# A minibinder against a Campylobacterales acyltransferase

Target sequence: MLRIFHRLYFKVFKKKFKKIGKNSYIASGFDIDYPEYIDIGSKTYINKDAWISISPNGNPIVSIGSDVYIGRYLTLACVNQVTISDSVMISDRCYIGDAVHGFQIKDRPIIEQEIYSAGDVSIGEGSWIGIGVSILPNVKIGKHCVIGAGSVVTKSIPDYHIVAGNPARIIKNIDFINE

Starting binder: MELKEVIVNVNGKKVKIAKAGASSKEDLKAGIKLYYKLVNGDDEEELKHIEKVLDSMDVEFLKLMLLEIGDEN

The two are predicted to dock like this:
Amino acid sequence: MLRIFHRLYFKVFKKKFKKIGKNSYIASGFDIDYPEYIDIGSKTYINKDAWISISPNGNPIVSIGSDVYIGRYLTLACVNQVTISDSVMISDRCYIGDAVHGFQIKDRPIIEQEIYSAGDVSIGEGSWIGIGVSILPNVKIGKHCVIGAGSVVTKSIPDYHIVAGNPARIIKNIDFINE
Amino acid sequence: MELKEVIVNVNGKKVKIAKAGASSKEDLKAGIKLYYKLVNGDDEEELKHIEKVLDSMDVEFLKLMLLEIGDEN
């Protein structure tokens, strides 16, 4: 879709969100079926080809803060709650979701078992999520964390940590410097 | 909703892109395409792409796009 035409389209589409702040934008190619469950703050940018997959049963909530940058090819899956706090930077090709298929009913294929939330997901203020990271259900990433490229985050991360790997492990507390 | 008349100003010329009460999908799409041509020119491949995108929209969404075009004019 041409950039100018998409800008017009988005001006109309954004009215469908539950809430969206000033100067926020979603680039072309996005796929969002249930925008009424999405809050977006101000000055937030979501790059091309985002997919926000919401299961509309119950009361799902996707909250994206202000001054957030999200790269291309985001996949976000929400059954209950996914929160991206203010000033988070998410690189290209990330997955974030609280959703799983049921798999414990022996006599039905997994595709026929219900999707449910396996625990809310949140990303704390100011964190940087590297390219190709997956954030799995029931994970709370703290403030000002760095998640190394290609990581699979299976457990919550305290504030001010660097983690990496599959499964992700804490590498260290961040060594802060003076400006 | 009932669409009001939409007029745009392009290079000092006023052009009507929708009549008051326009409701047919063909007329609404034509108005948006006319605006696109006035601003971006007559590239056939771009216009075919835009036609496919407009075909996927319902009448009420097309009306809102025309109103937004008018408000930005």

All structures and binding changes here are computed predictions, not measurements.

## Helix 3 and target K11

Does the binder replacement E72Q impair binding to the target?

Prediction: No, binding is left intact. E72 in helix 3 forms a salt bridge with target K11. Neutral Q72 loses the bridge but still rests against the lysine, so this charge seems dispensable. The template, meaning the best design so far, remains the starting binder.

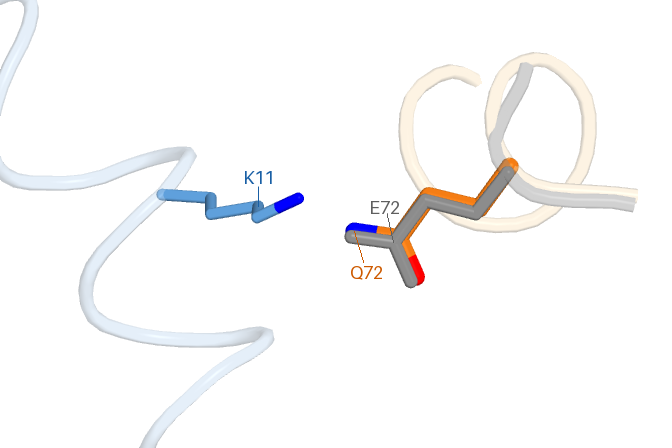
E72Q beside target K11, with the old side chain gray, the new one orange and the target blue. The close-ups each come from a single predicted structure, whose polar contacts are dashed; the text goes by what most predictions agree on, which may be fewer bonds.

Does E68R bring about stronger binding than the template's?

Prediction: No, binding weakens. E68 in helix 3 lies against target L8, K11 and V12, whereas the mutant cannot be placed reliably. A positive arginine may be unwelcome beside the target's lysine.

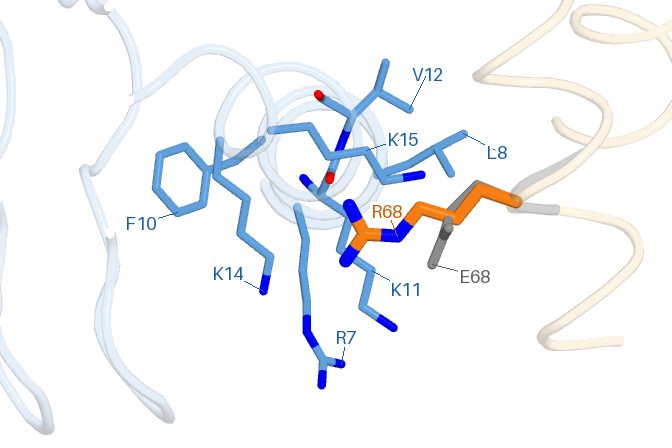
E68R overlaid on the template's pose, with target L8, K11, V12 and K15 among the residues drawn.

Is binding increased, decreased or unchanged by E68D?

Prediction: Decreased. Aspartate keeps the charge but is one carbon shorter, and again no dependable binding pose emerges. In this template, reaching target L8, K11 and V12 may require glutamate's length.

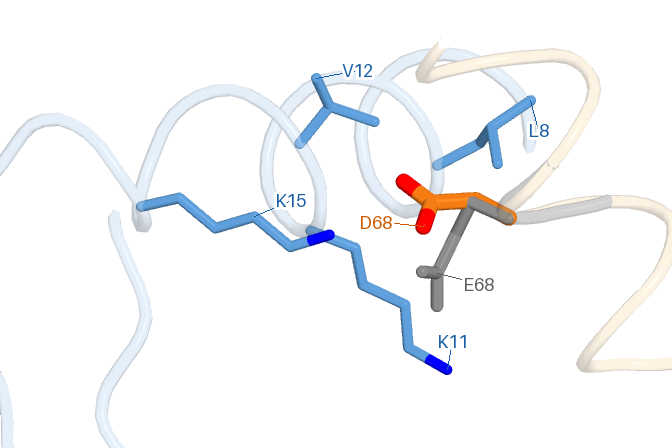
E68D overlaid on the template's pose, near target L8, K11, V12 and K15.

## Around target F5 and the N-terminus

May I ask whether I32L is bad news for binding?

Prediction: No, neither good nor bad. Isoleucine and leucine at this helix 1 position both only graze target F5, which may be why the branching matters little. The template keeps I32.

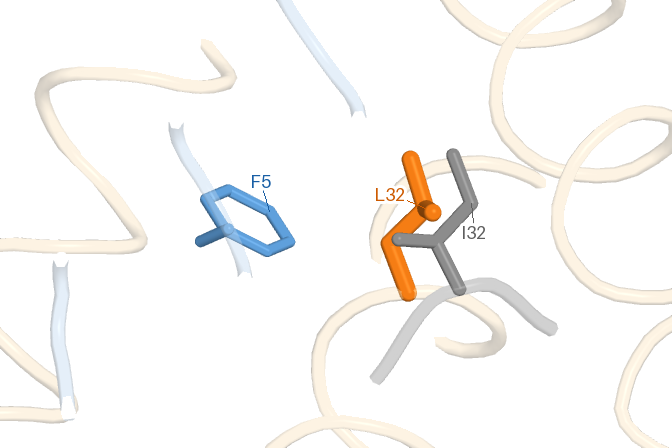
I32L beside target F5.

Good or bad for binding: E46A together with E68A?

Prediction: Bad. The alanines trim away side chains that meet target L2 (from E46 in helix 2) and target L8, K11 and V12 (from E68). The mutant's placement becomes uncertain, and neither replacement can be blamed alone.

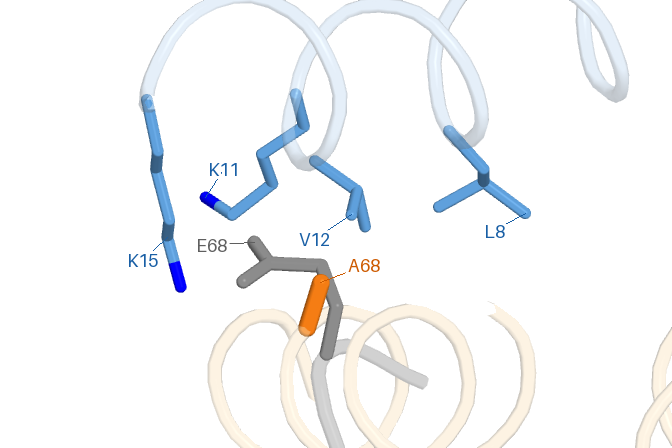
E68A near target L8, K11, V12 and K15.

Where does the mutant with N40H and V53E land relative to the template?

Prediction: Above it. In helix 1, N40 hardly reaches target I4, while H40 settles against it. In helix 2, E53 keeps valine's contact with target F5 and also reaches target M1. The larger side chains plausibly cover more of the target's N-terminal end, though their contributions cannot be separated. Both enter the template.

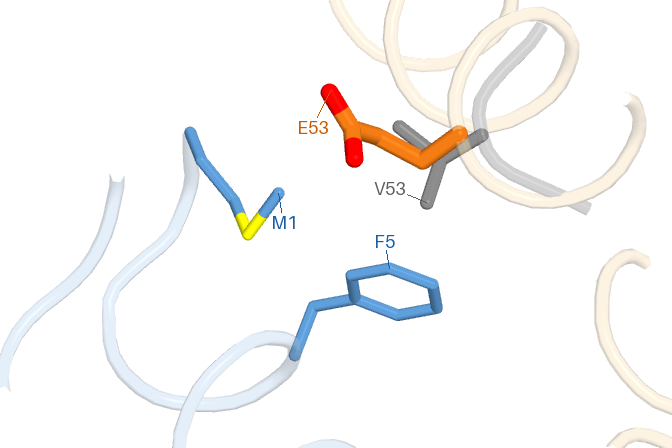
V53E beside target M1 and F5.

Does pairing I50V with L54F impair binding?

Prediction: Yes, binding is impaired. Both helix 2 positions touch target F5 in the template. F54 still does, but the smaller V50 has no consistent contact with the target. Either lost packing or the bulky new ring could be responsible.

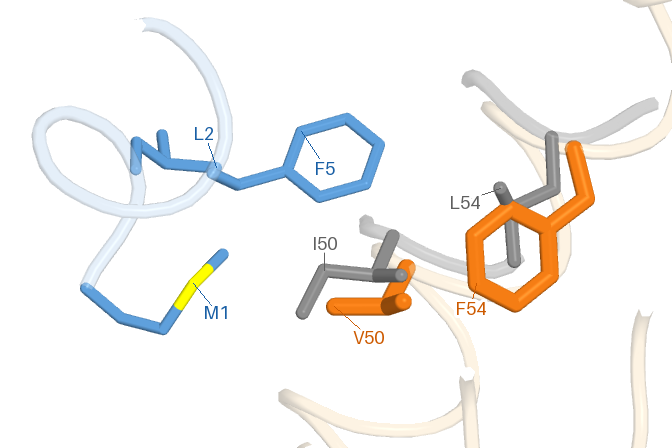
I50V and L54F near target M1, L2 and F5.

Does E46R give stronger binding than the template's?

Prediction: No, binding matches the template's. Arginine leans on target L2 as glutamate does, suggesting that the side chain's carbon stretch matters more here than its charge. Binder Y36 gains contacts with target F5 and L8, without net benefit. E46 stays.

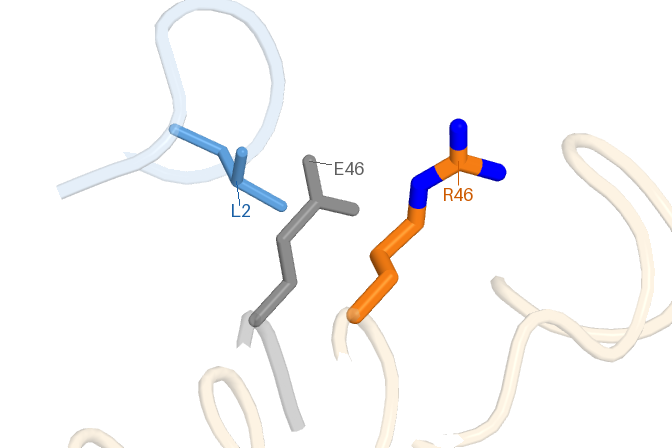
E46R beside target L2.

## Along the target helix, from F5 to K15

On the template carrying H40 and E53, does E68D leave binding increased, decreased or unchanged?

Prediction: Decreased, by a large margin. Here E68 contacts target L8 and K11, and shortening it leaves no trustworthy model of the complex. H40 and E53 apparently do not compensate.

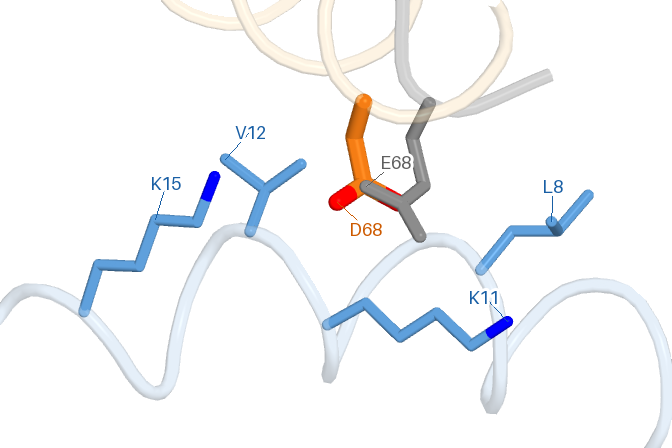
E68D near target L8, K11, V12 and K15.

Is L54M bad news for binding?

Prediction: No, it is very good news. Methionine, like leucine, sits against target F5, and binder Y36 gains contacts with target F5 and L8. The flexible, unbranched side chain may let the helices fit more closely. The same Y36 contacts bring no gain with E46R, however, so they do not explain this large improvement by themselves. M54 joins the template.

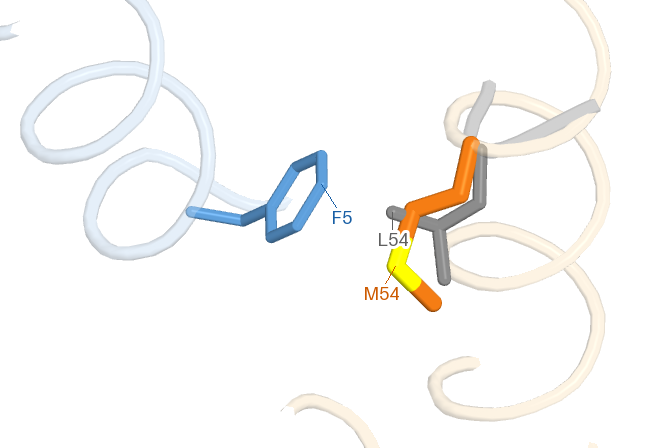
L54M beside target F5.

Good or bad for binding: L64M?

Prediction: Neither. L64 in helix 3 touches target V12, and methionine also reaches target K15. Meanwhile, binder E68 loses its contact with target K11, so the changes may cancel. The template keeps L64.

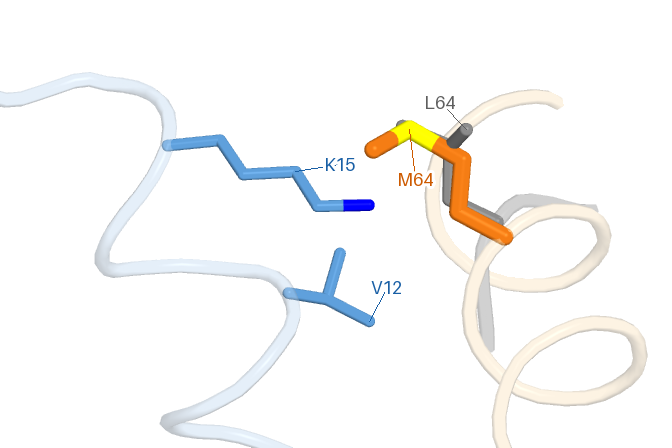
L64M beside target V12 and K15.

## Helix 1 and target M1 to L8

Where does the Y36L mutant land relative to the template?

Prediction: Above it. Y36 in helix 1 contacts target I4, F5 and L8, while leucine keeps I4 and F5 and trades L8 for M1. Binder I32 now meets target F5, I50 meets target M1, and E46 hydrogen-bonds to that methionine's backbone, although E68 leaves target L8. The smaller hydrophobic side chain may make room for the target's N-terminus to tuck in. L36 is carried forward.

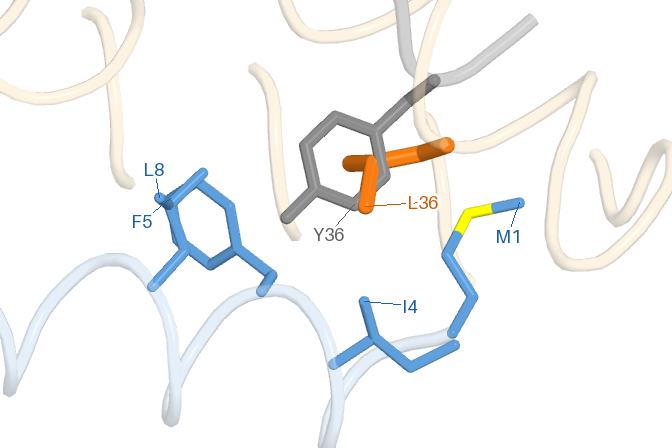
Y36L among target M1, I4, F5 and L8.

## Both ends of the target helix

Does combining H49Y and F61W impair binding?

Prediction: Yes, binding is impaired. Position 49 in helix 2 still touches target L2, and position 61 in helix 3 still touches target Y9, V12, F13 and K16. Both rings grow, but the unchanged contacts do not explain the loss or single out either replacement.

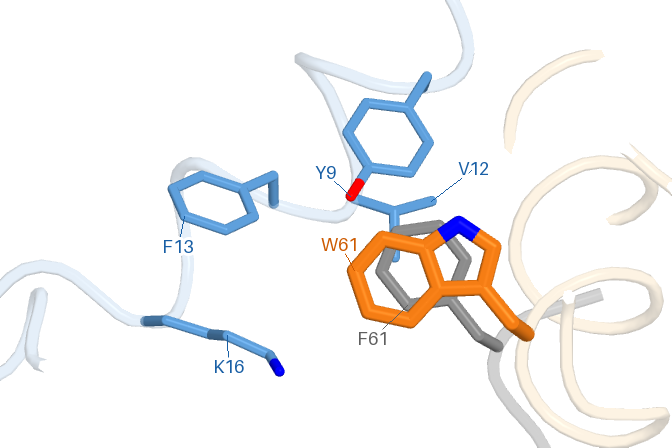
F61W among target Y9, V12, F13 and K16.

Do H40A and E68D together bring about stronger binding than the template's?

Prediction: No, binding is about the same. A40 keeps touching target M1 but loses histidine's hydrogen bond to its backbone and the contact with target I4. E68 rests on target K11 and forms a salt bridge with target K15, whereas D68 only brushes these and V12. Binder Y35 gains contact with target L8.

Unlike in earlier templates, E68D is tolerated, perhaps because position 68 no longer covers target L8 or because improved packing elsewhere buffers the loss. The accompanying H40A leaves this unresolved. Neither replacement is kept.

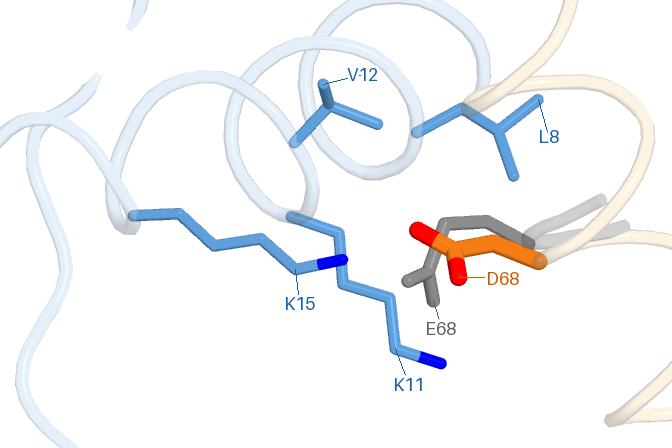
E68D near target L8, K11, V12 and K15.

Is binding increased, decreased or unchanged by F61Q with I69P?

Prediction: Greatly decreased. In the template, F61 lies against target Y9, V12, F13 and K16, and I69 against target L8. The mutant has no reliable placement. Glutamine replaces an aromatic surface with a polar one, and proline may distort helix 3, so either or both could cause the loss.

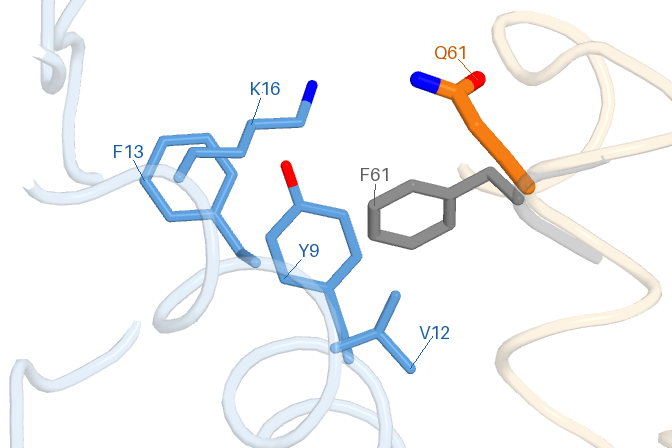
F61Q overlaid on the template's pose, with target Y9, V12, F13 and K16.

## The whole interface

The best design carries Y36L, N40H, V53E and L54M. Its interface is confidently modelled, and it is predicted to bind far better than the starting binder.

Final binder: MELKEVIVNVNGKKVKIAKAGASSKEDLKAGIKLYLKLVHGDDEEELKHIEKEMDSMDVEFLKLMLLEIGDEN

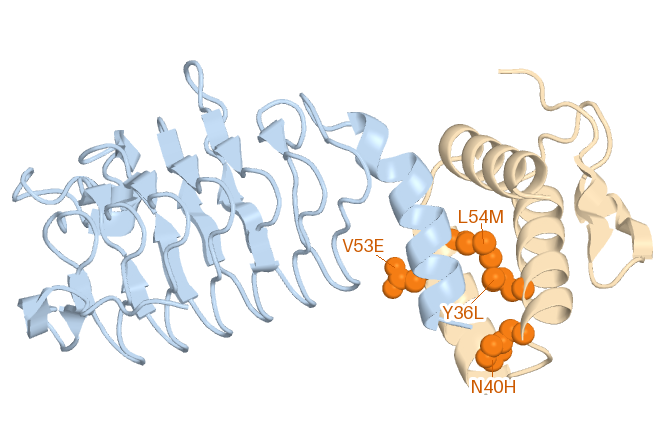
The final complex, with the target pale blue, the binder pale orange and side chains that differ from the start as orange spheres.

The predictions favor a largely hydrophobic binder face along the target's N-terminal helix. Binder I32, L36, I50, E53, M54, M57 and M65 surround target F5, with leucine preferred over tyrosine at 36 and methionine over leucine at 54. Binder H40 and E46 hydrogen-bond to the backbone of target M1, though the histidine appears replaceable. Farther along, binder F61 covers target Y9, V12 and F13, while M65 and I69 cover target L8.

Beside the target's lysines, glutamate is the safest choice at binder position 68, whereas the charge at 72 seems optional. The predictions argue against arginine at 68 and, depending on the template, aspartate. They also disfavor the pairs E46A/E68A, I50V/L54F, H49Y/F61W and especially F61Q/I69P.